Side-chain swaps in a minibinder against HscB

HscB is a bacterial co-chaperone involved in iron-sulfur protein assembly. The site considered here is mostly helical, with aromatic and aliphatic side chains bordered by arginines and glutamates.

Target sequence: MPFCSHCQKSLQSALWCGACQQLQSSGLQADYFSVFGLPPRYDVDVKSLEQIYHELAAELHPDFFVAAPAAEHRLSEGLSARLNQAWQTLQDSTARAQYIMRVWKSKTPTHERDLPTGFLQEMFALQEELEELLEAKDQQALATKHADFLQRLNDLQQNYQQQLIELKGNTPDTTSCKQIQQQLNAERYLLRLLERCSSTSSETDL

Starting binder: SEEYVEAFMRFFRRELDKVGLTPEQRAAVERRGRFFADLFGEPVPEDDAQQILDIAMELNRERDARRQ

Structure prediction before any mutation:
């Protein structure tokens, strides 16, 4: 954790010093985990995260800085925006994983769109089959596909989440980083297929 | 956004104009490309777009072979 620029005490949040109540300008670009005073580990307690979020939001609220110098008021606005970005990202298990990967990719070369071997071919074939079922309005087959995609999605999520937890915040080697990124990219496709399975009831009920 | 998807699809259509495809084959390739472009919501580098096109074309050949 960084130190307060004013009183030199260790910060509990990168955004604000609880000891001297000074806003931290370095917090505008702080890592999202350091915003909450947490280690950069995937396994977060979202309830604890939410509590910290509300406490910081109260301290940083721009309304409390209306009478302050203009630079300090602008700083409170920027830190509140950073807090909100950090909260929205870390409270969601998928967004949290994507954020961790973005941080690691800034340190190592990676291909953002890498997919597991043969996955793109399989997804295109599944997409074509799904379009045929949608055209035929075969609700039984669509329900079966939805269940199959959900099971596959759950297995994929469980697998990469376990990998992230086992890293304990350590930077993975290139092979592991690529495997996790491939699974996050595969998740996007499965979520899209699930969405497509559900859309015919609302779209085609003309 | 739609701007990036349309830029990607312009590349696809240019490359597809160079190949003799049936309307069905062309539509299938375009559907696959659009599905991919929609997922990432950002510019797709031309090398990546070429790889996607190549895979989509191969799937047409595999499908057509099964229908024969």
């Amino acid at each position: 954790m960084p130190f307060c620029s004013h009183c030199q005490k260790s910060l509990q949040s990168a955004l604000w010093c609880g000891a001297c109540q000074q806003l931290q300008s370095s917090g505008l670009q702080a890592d999202y985990f350091s915003v909450f005073g947490l280690p950069p580990r995937y396994d977060v307690d979202v309830k604890s995260l939410e509590q910290i979020y509300h406490e910081l939001a109260a301290e940083l609220h721009p309304d409390f800085f209306v009478a302050a110098p203009a630079a300090e008021h602008r700083l409170s606005e920027g830190l509140s925006a950073r807090l909100n970005q950090a909260w929205q990202t870390l409270q969601d298990s998928t967004a949290r994983a994507q954020y961790i990967m973005r941080v690691w990719k800034s340190k190592t070369p990676t291909h953002e769109r890498d997919l597991p071997t043969g996955f793109l071919q399989e997804m295109f074939a599944l997409q074509e089959e799904l379009e045929e079922l949608l055209e035929a309005k075969d609700q039984q087959a669509l329900a079966t596909k939805h269940a199959d995609f959900l099971q596959r999605l759950n297995d994929l999520q469980q697998n990469y989440q376990q990998q992230l937890i086992e890293l304990k915040g350590n930077t993975p080697d290139t092979t592991s980083c690529k495997q996790i990124q491939q699974q996050l990219n595969a998740e996007r496709y499965l979520l899209r297929l699930l969405e497509r399975c559900s859309s015919t009831s609302s779209e085609t009920d003309l | 956004s739609e701007e990036y998807v349309e830029a990607f699809m312009r590349f696809f259509r240019r490359e597809l104009d160079k190949v003799g495809l049936t309307p069905e084959q062309r539509a299938a390739v375009e559907r696959r490309g659009r599905f991919f472009a929609d997922l990432f919501g950002e510019p797709v580098p031309e090398d990546d777009a070429q790889q996607i096109l190549d895979i989509a074309m191969e799937l047409n050949r595999e499908r057509d072979a099964r229908r024969q």

The 68-residue binder meets the site with helix 2, helix 3 and the loop between them. All swaps are in the binder, and residues numbered above 100 belong to the target. The structures and effects on binding are computed, not measured, so they may be mistaken. Each variant is made from the best design so far and compared with it.

1. R31P with F36S is expected to hurt. R31 had a backbone hydrogen bond with target Q127, and F36 lay against R113 and Y189. The variant cannot be placed reliably, perhaps because proline disturbs helix 2 while serine removes nonpolar surface.

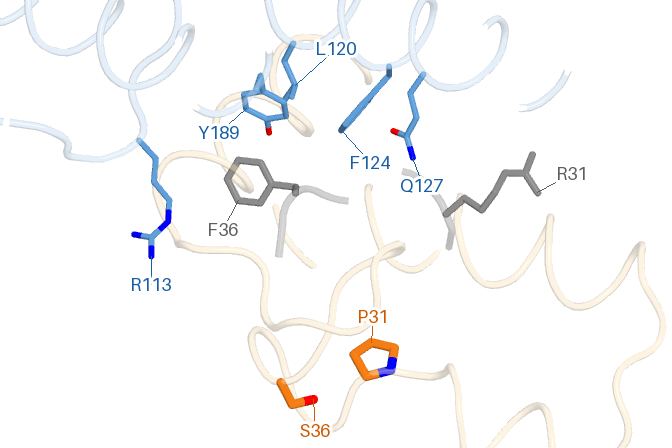
R31P and F36S overlaid on the earlier pose, with old side chains gray, new ones orange, and target residues including R113, Q127 and Y189 blue. Each close-up shows one of several predicted models, with close polar atoms joined by dashes; the description keeps to bonds found in a majority of the models.

2. With E42L and I55L, predicted affinity is lower. Leucine cannot replace the E42 salt bridge to target R113, and it changes the branching where I55 met L120, Q121 and F124. The new pose is uncertain, and either swap could be responsible.

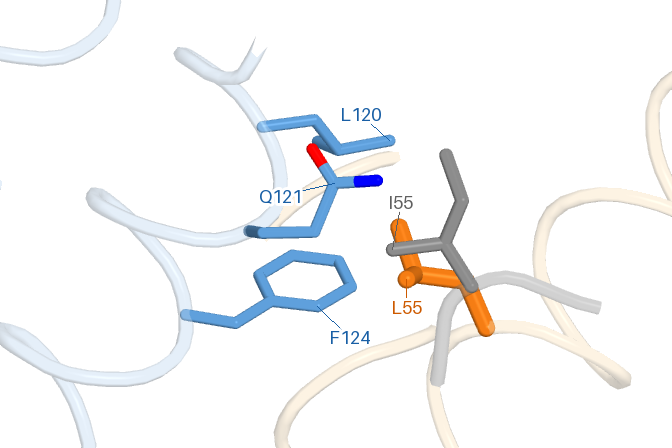
I55L beside target L120, Q121 and F124.

3. L39M plus E42H is predicted to destabilize the complex. L39 rested on target Y189 and R192, and no dependable pose shows where methionine would go. Its greater flexibility may cost something, as may giving up the negative charge facing R113.

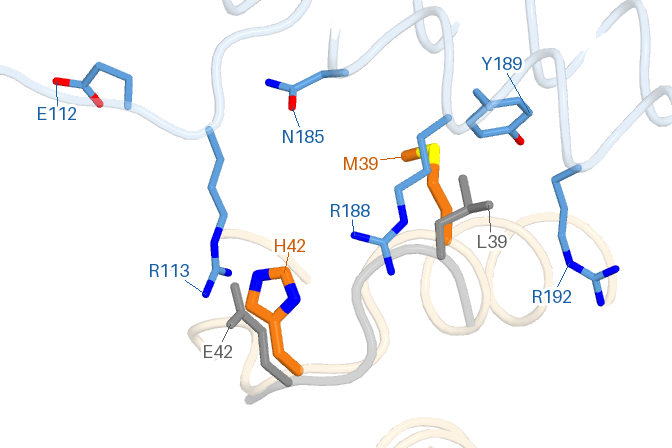
L39M and E42H near target R113, Y189 and R192.

4. The variant carrying R32H, F35L, F36W and I52E is predicted to bind more weakly. R32 paired with target E128, both phenylalanines touched Y189, and I52 touched F124. A lost salt bridge, reshaped aromatic contacts and a charge beside a nonpolar ring are all plausible causes, but the new arrangement is unresolved.

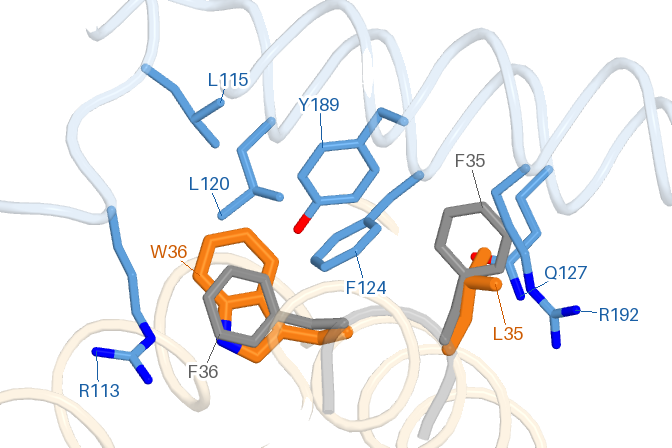
F35L and F36W overlaid on the earlier pose, near target F124, Q127, Y189 and R192.

5. V44D lowers predicted affinity. This loop valine only grazed target R113, and the variant has no clear placement. An acid near arginine might seem favorable, so the contacts do not explain the result.

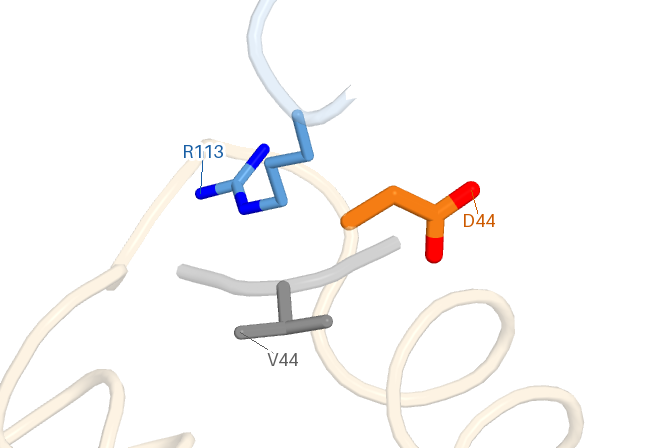
V44D overlaid on the earlier pose beside target R113.

6. F36V with I55A leaves predicted affinity about the same, and neither is kept. Position 36 trades target R113 and Y189 for F124, while A55 retains L120 and F124 but loses Q121. New contacts from binder Q51 and I52 to target L115 may offset the lost bulk.

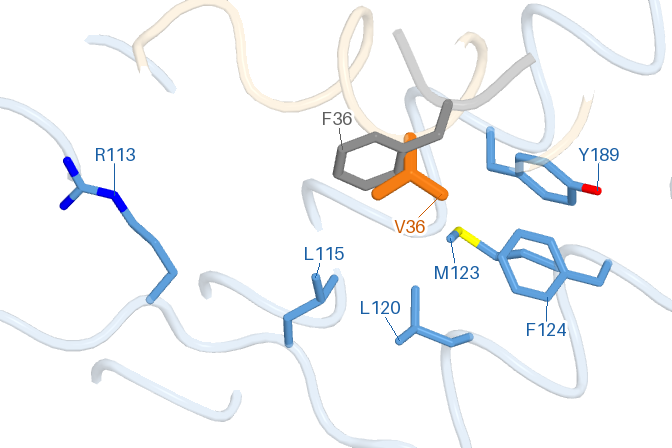
F36V among target R113, F124 and Y189.

7. D38E is expected to help and is carried forward. Both acids form a salt bridge from helix 2 to target R192, but glutamate's extra methylene may allow better geometry. Elsewhere, binder F36 gains contact with F124, and E42 lies less closely against R113.

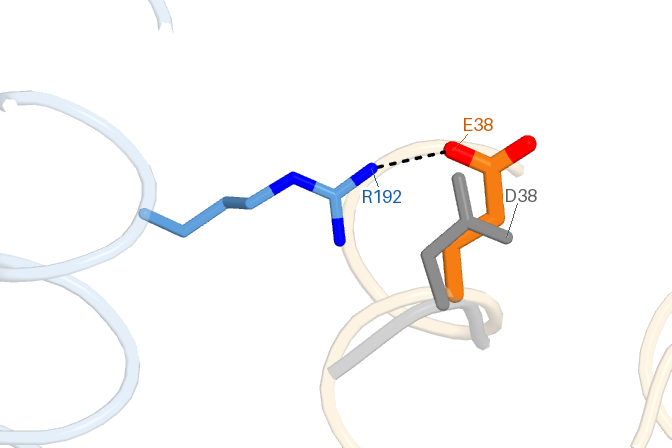
D38E beside target R192.

8. With F35I, predicted affinity is much lower. The ring on helix 2 sat among target Q127, Y189, R192 and L193, and without it no reliable pose emerges. Isoleucine is also hydrophobic, but its shorter, branched shape probably cannot cover the same surface.

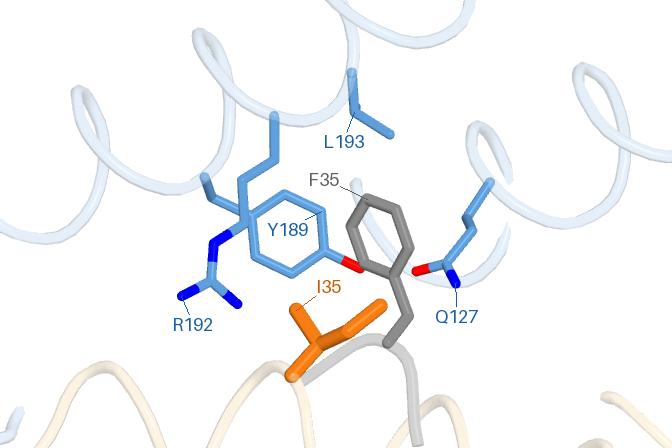
F35I among target Q127, Y189, R192 and L193.

9. Pairing R31T with F35I is expected to hurt. Besides losing the ring, the binder loses an arginine that by now pairs with target E128 and touches E131. The penalty is smaller than for F35I alone, and the uncertain pose does not show why.

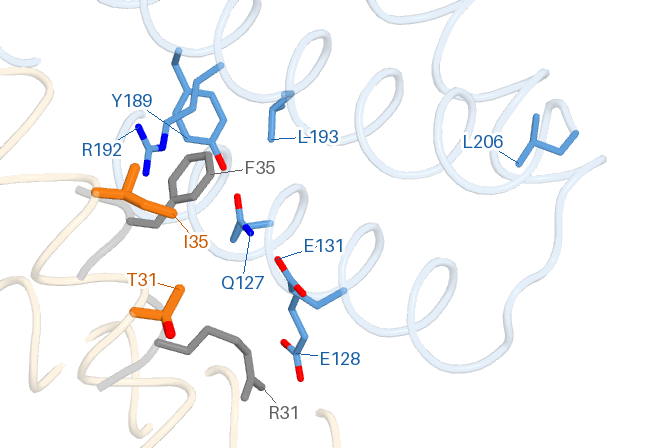
R31T and F35I near target Q127, E128, E131 and Y189.

10. D48E and L59I together are predicted to stabilize the complex, and both are kept. On helix 3, D48 had no steady partner, whereas the longer E48 forms a salt bridge with target R113. I59 keeps leucine's contact with F124 and adds A125. Either gain could account for the improvement.

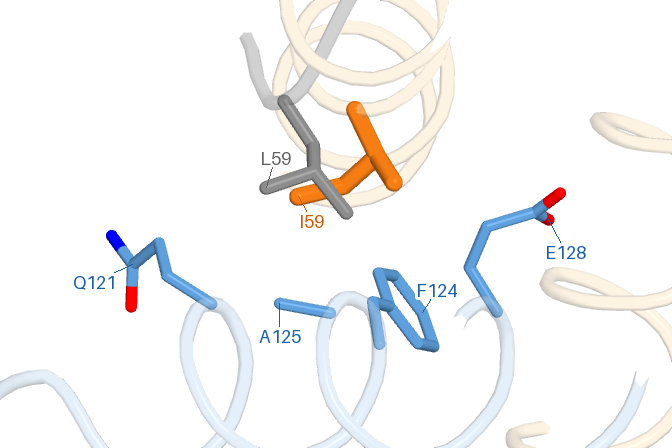
L59I beside target F124 and A125.

11. With L39V and P43D, the design is predicted to bind more tightly and becomes the best design so far. V39 preserves leucine's contacts with target R188, Y189 and R192, including a backbone hydrogen bond with R188. In the loop, D43 exchanges proline's backbone hydrogen bond with R113 for a salt bridge to R188. Binder F36 and F40 also leave R113 and gain L115 and F119 respectively, so the benefit may come from charge pairing, nonpolar contact or both.

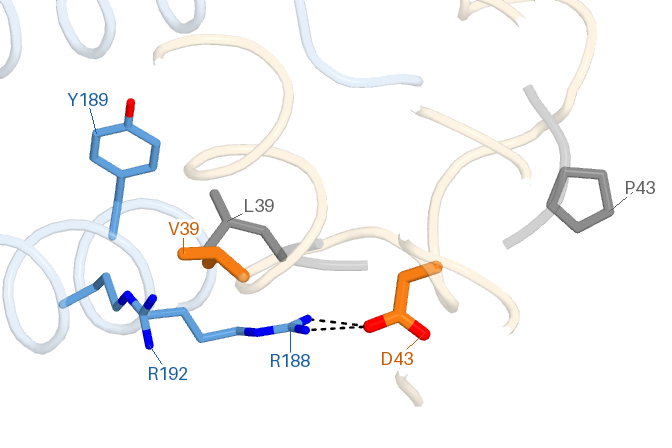
L39V and P43D near target R188, Y189 and R192.

12. M57L is predicted to weaken binding. Neither side chain at this helix 3 position touches the target steadily, which suggests an indirect effect. Binder F40, E42 and V44 gain contacts with R113, while F36 loses L115, F40 loses F119 and the D43 bridge to R188 disappears.

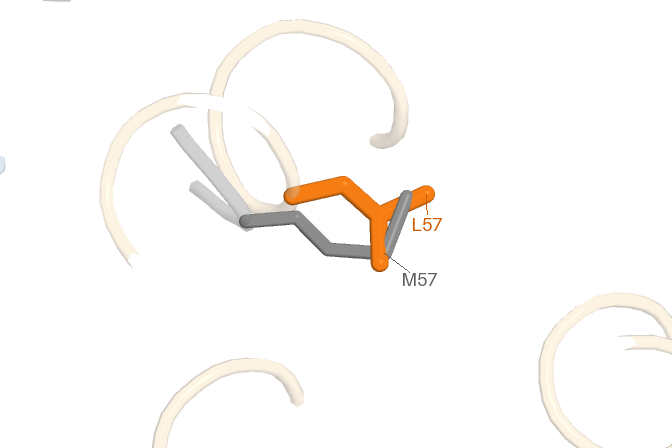
M57L, with no target residue close enough to draw.

13. A56L plus R66F is expected to hurt badly. A56 sat against target F124, where leucine may be too large, and phenylalanine cannot maintain the R66 salt bridge to E132. The variant has no trustworthy pose, and the two effects cannot be separated.

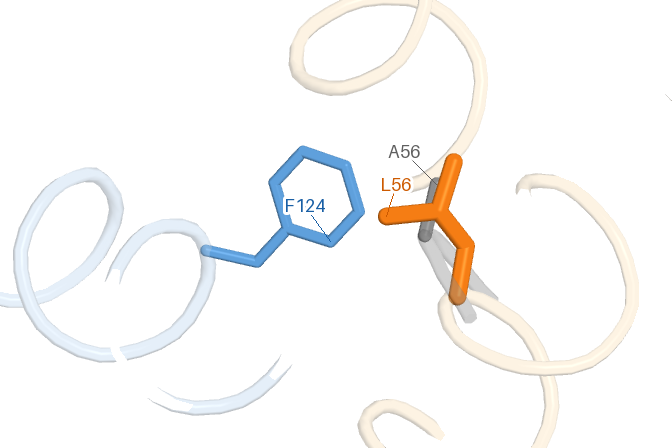
A56L beside target F124.

14. A27R, R32M, F40L and I55A together make little difference to predicted affinity and are not kept. The binder shifts, and position 27, previously free, just reaches target E203. M32 touches F124 and E128 without arginine's salt bridge, and A55 loses T117 and L120. L40 replaces phenylalanine's broad contacts with a contact to R113 and a backbone hydrogen bond with R188. Binder F35 gains M123 and F124, which may compensate.

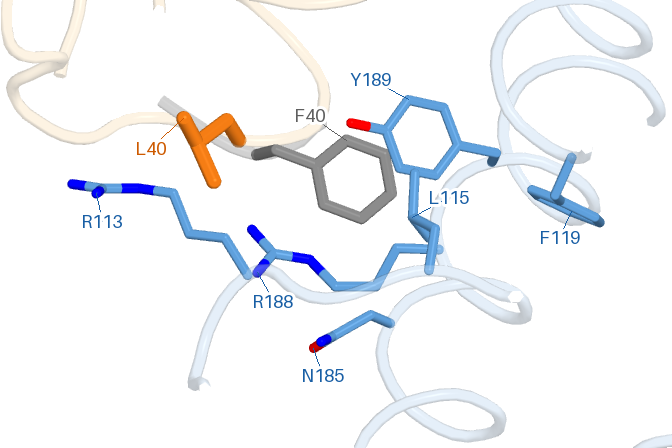
F40L among target R113, L115, F119 and R188.

15. Predicted affinity is higher with F36V, F40L, D43P and I59Y, and all four are carried forward. V36 keeps target F124 and trades L115 and L120 for Y189. L40 again gives up the ring's broad contacts and meets R113 and R188. The restored P43 loses the bridge to R188, while E42 regains one to R113. Y59 still lies against F124 and A125 and now hydrogen-bonds to E128, so tyrosine plausibly suits this partly polar patch. Binder F35 also gains M123 and F124, but no single swap can be credited.

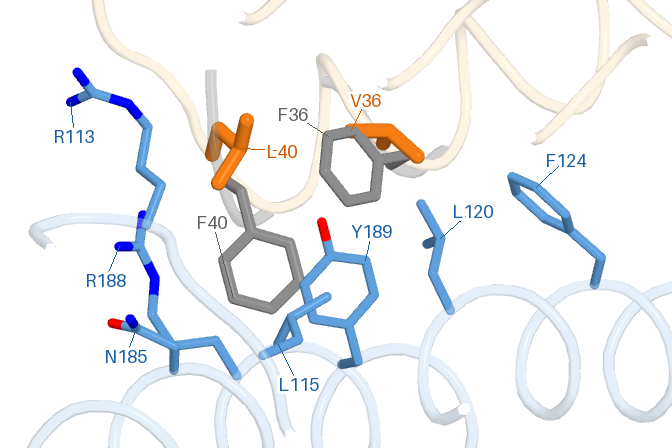
F36V and F40L near target R113, F124, R188 and Y189.

16. R32G with V44S is predicted to destabilize the complex severely. R32 leaned on target F124, whereas V44 only brushed R113, and the new placement is unclear. Glycine removes a side chain and may loosen helix 2, but the V44D result cautions against assuming that the loop swap is harmless.

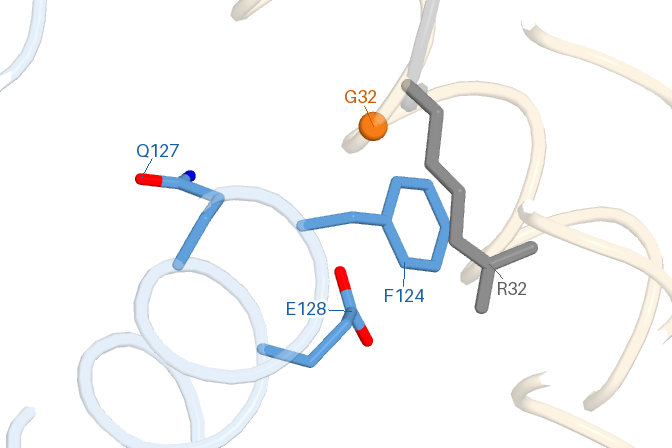
R32G beside target F124, Q127 and E128.

17. R32Q is expected to be roughly neutral, so arginine stays. Glutamine keeps the contact with target F124 and adds a hydrogen bond to E128, and binder Y59 gains Q121. Binder R67 loses its salt bridge to E128, which may cancel these gains.

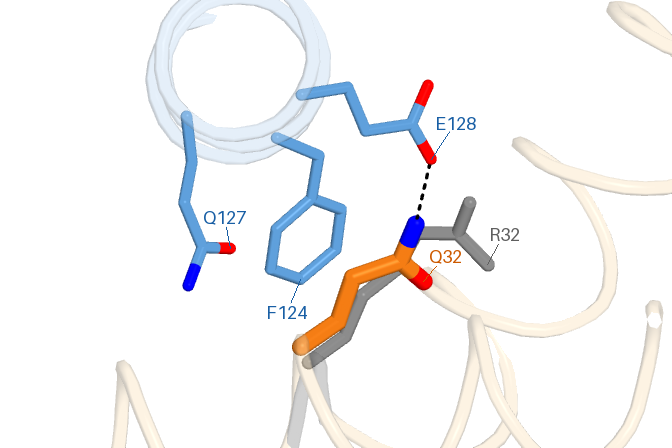
R32Q beside target F124, Q127 and E128.

18. With V39R, E42L, Y59R and R67V, the design is predicted to bind far more weakly. V39R puts a positive charge where valine met target R188 and R192, and Y59R removes the ring beside F124. The other swaps remove the charges that paired with R113 and E128. Any of these could contribute, and no convincing pose is found.

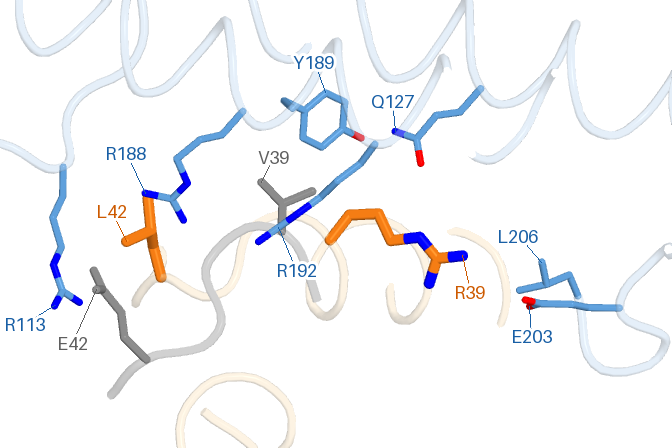
V39R and E42L near target R113, R188, Y189 and R192.

The best design overall is variant 15, which differs from the start by F36V, D38E, L39V, F40L, D48E and L59Y. Its predicted affinity is much higher than that of the start, and its interface is modelled with confidence.

Final binder: SEEYVEAFMRFFRRELDKVGLTPEQRAAVERRGRFVAEVLGEPVPEDEAQQILDIAMEYNRERDARRQ

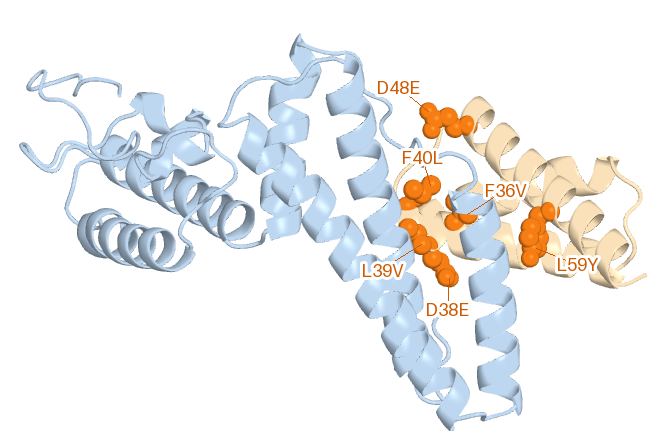
The final complex, with the target pale blue, the binder pale orange and side chains that differ from the start as orange spheres.

The predictions favor a nonpolar center over target F124 and Y189. Binder position 35 does best as phenylalanine, reaching both rings, while valines at 36 and 39 and leucine at 40 suffice around it. On helix 3, the favored combination is I55 against L120 and Q121, a small A56 against F124, and a tyrosine at 59 that also hydrogen-bonds to E128.

At the rim, the predictions favor complementary charges: glutamate at binder 38 for target R192, glutamates at 42 and 48 for R113, and arginines at 63 and 67 for E128. Position 32 accepts arginine or glutamine. F35I, V44D and M57L are each expected to hurt on their own. Evidence from combined swaps also argues, less directly, against proline or glycine at 31 and 32, bulk at 56, positive charge at 39 and loss of the acid at 42.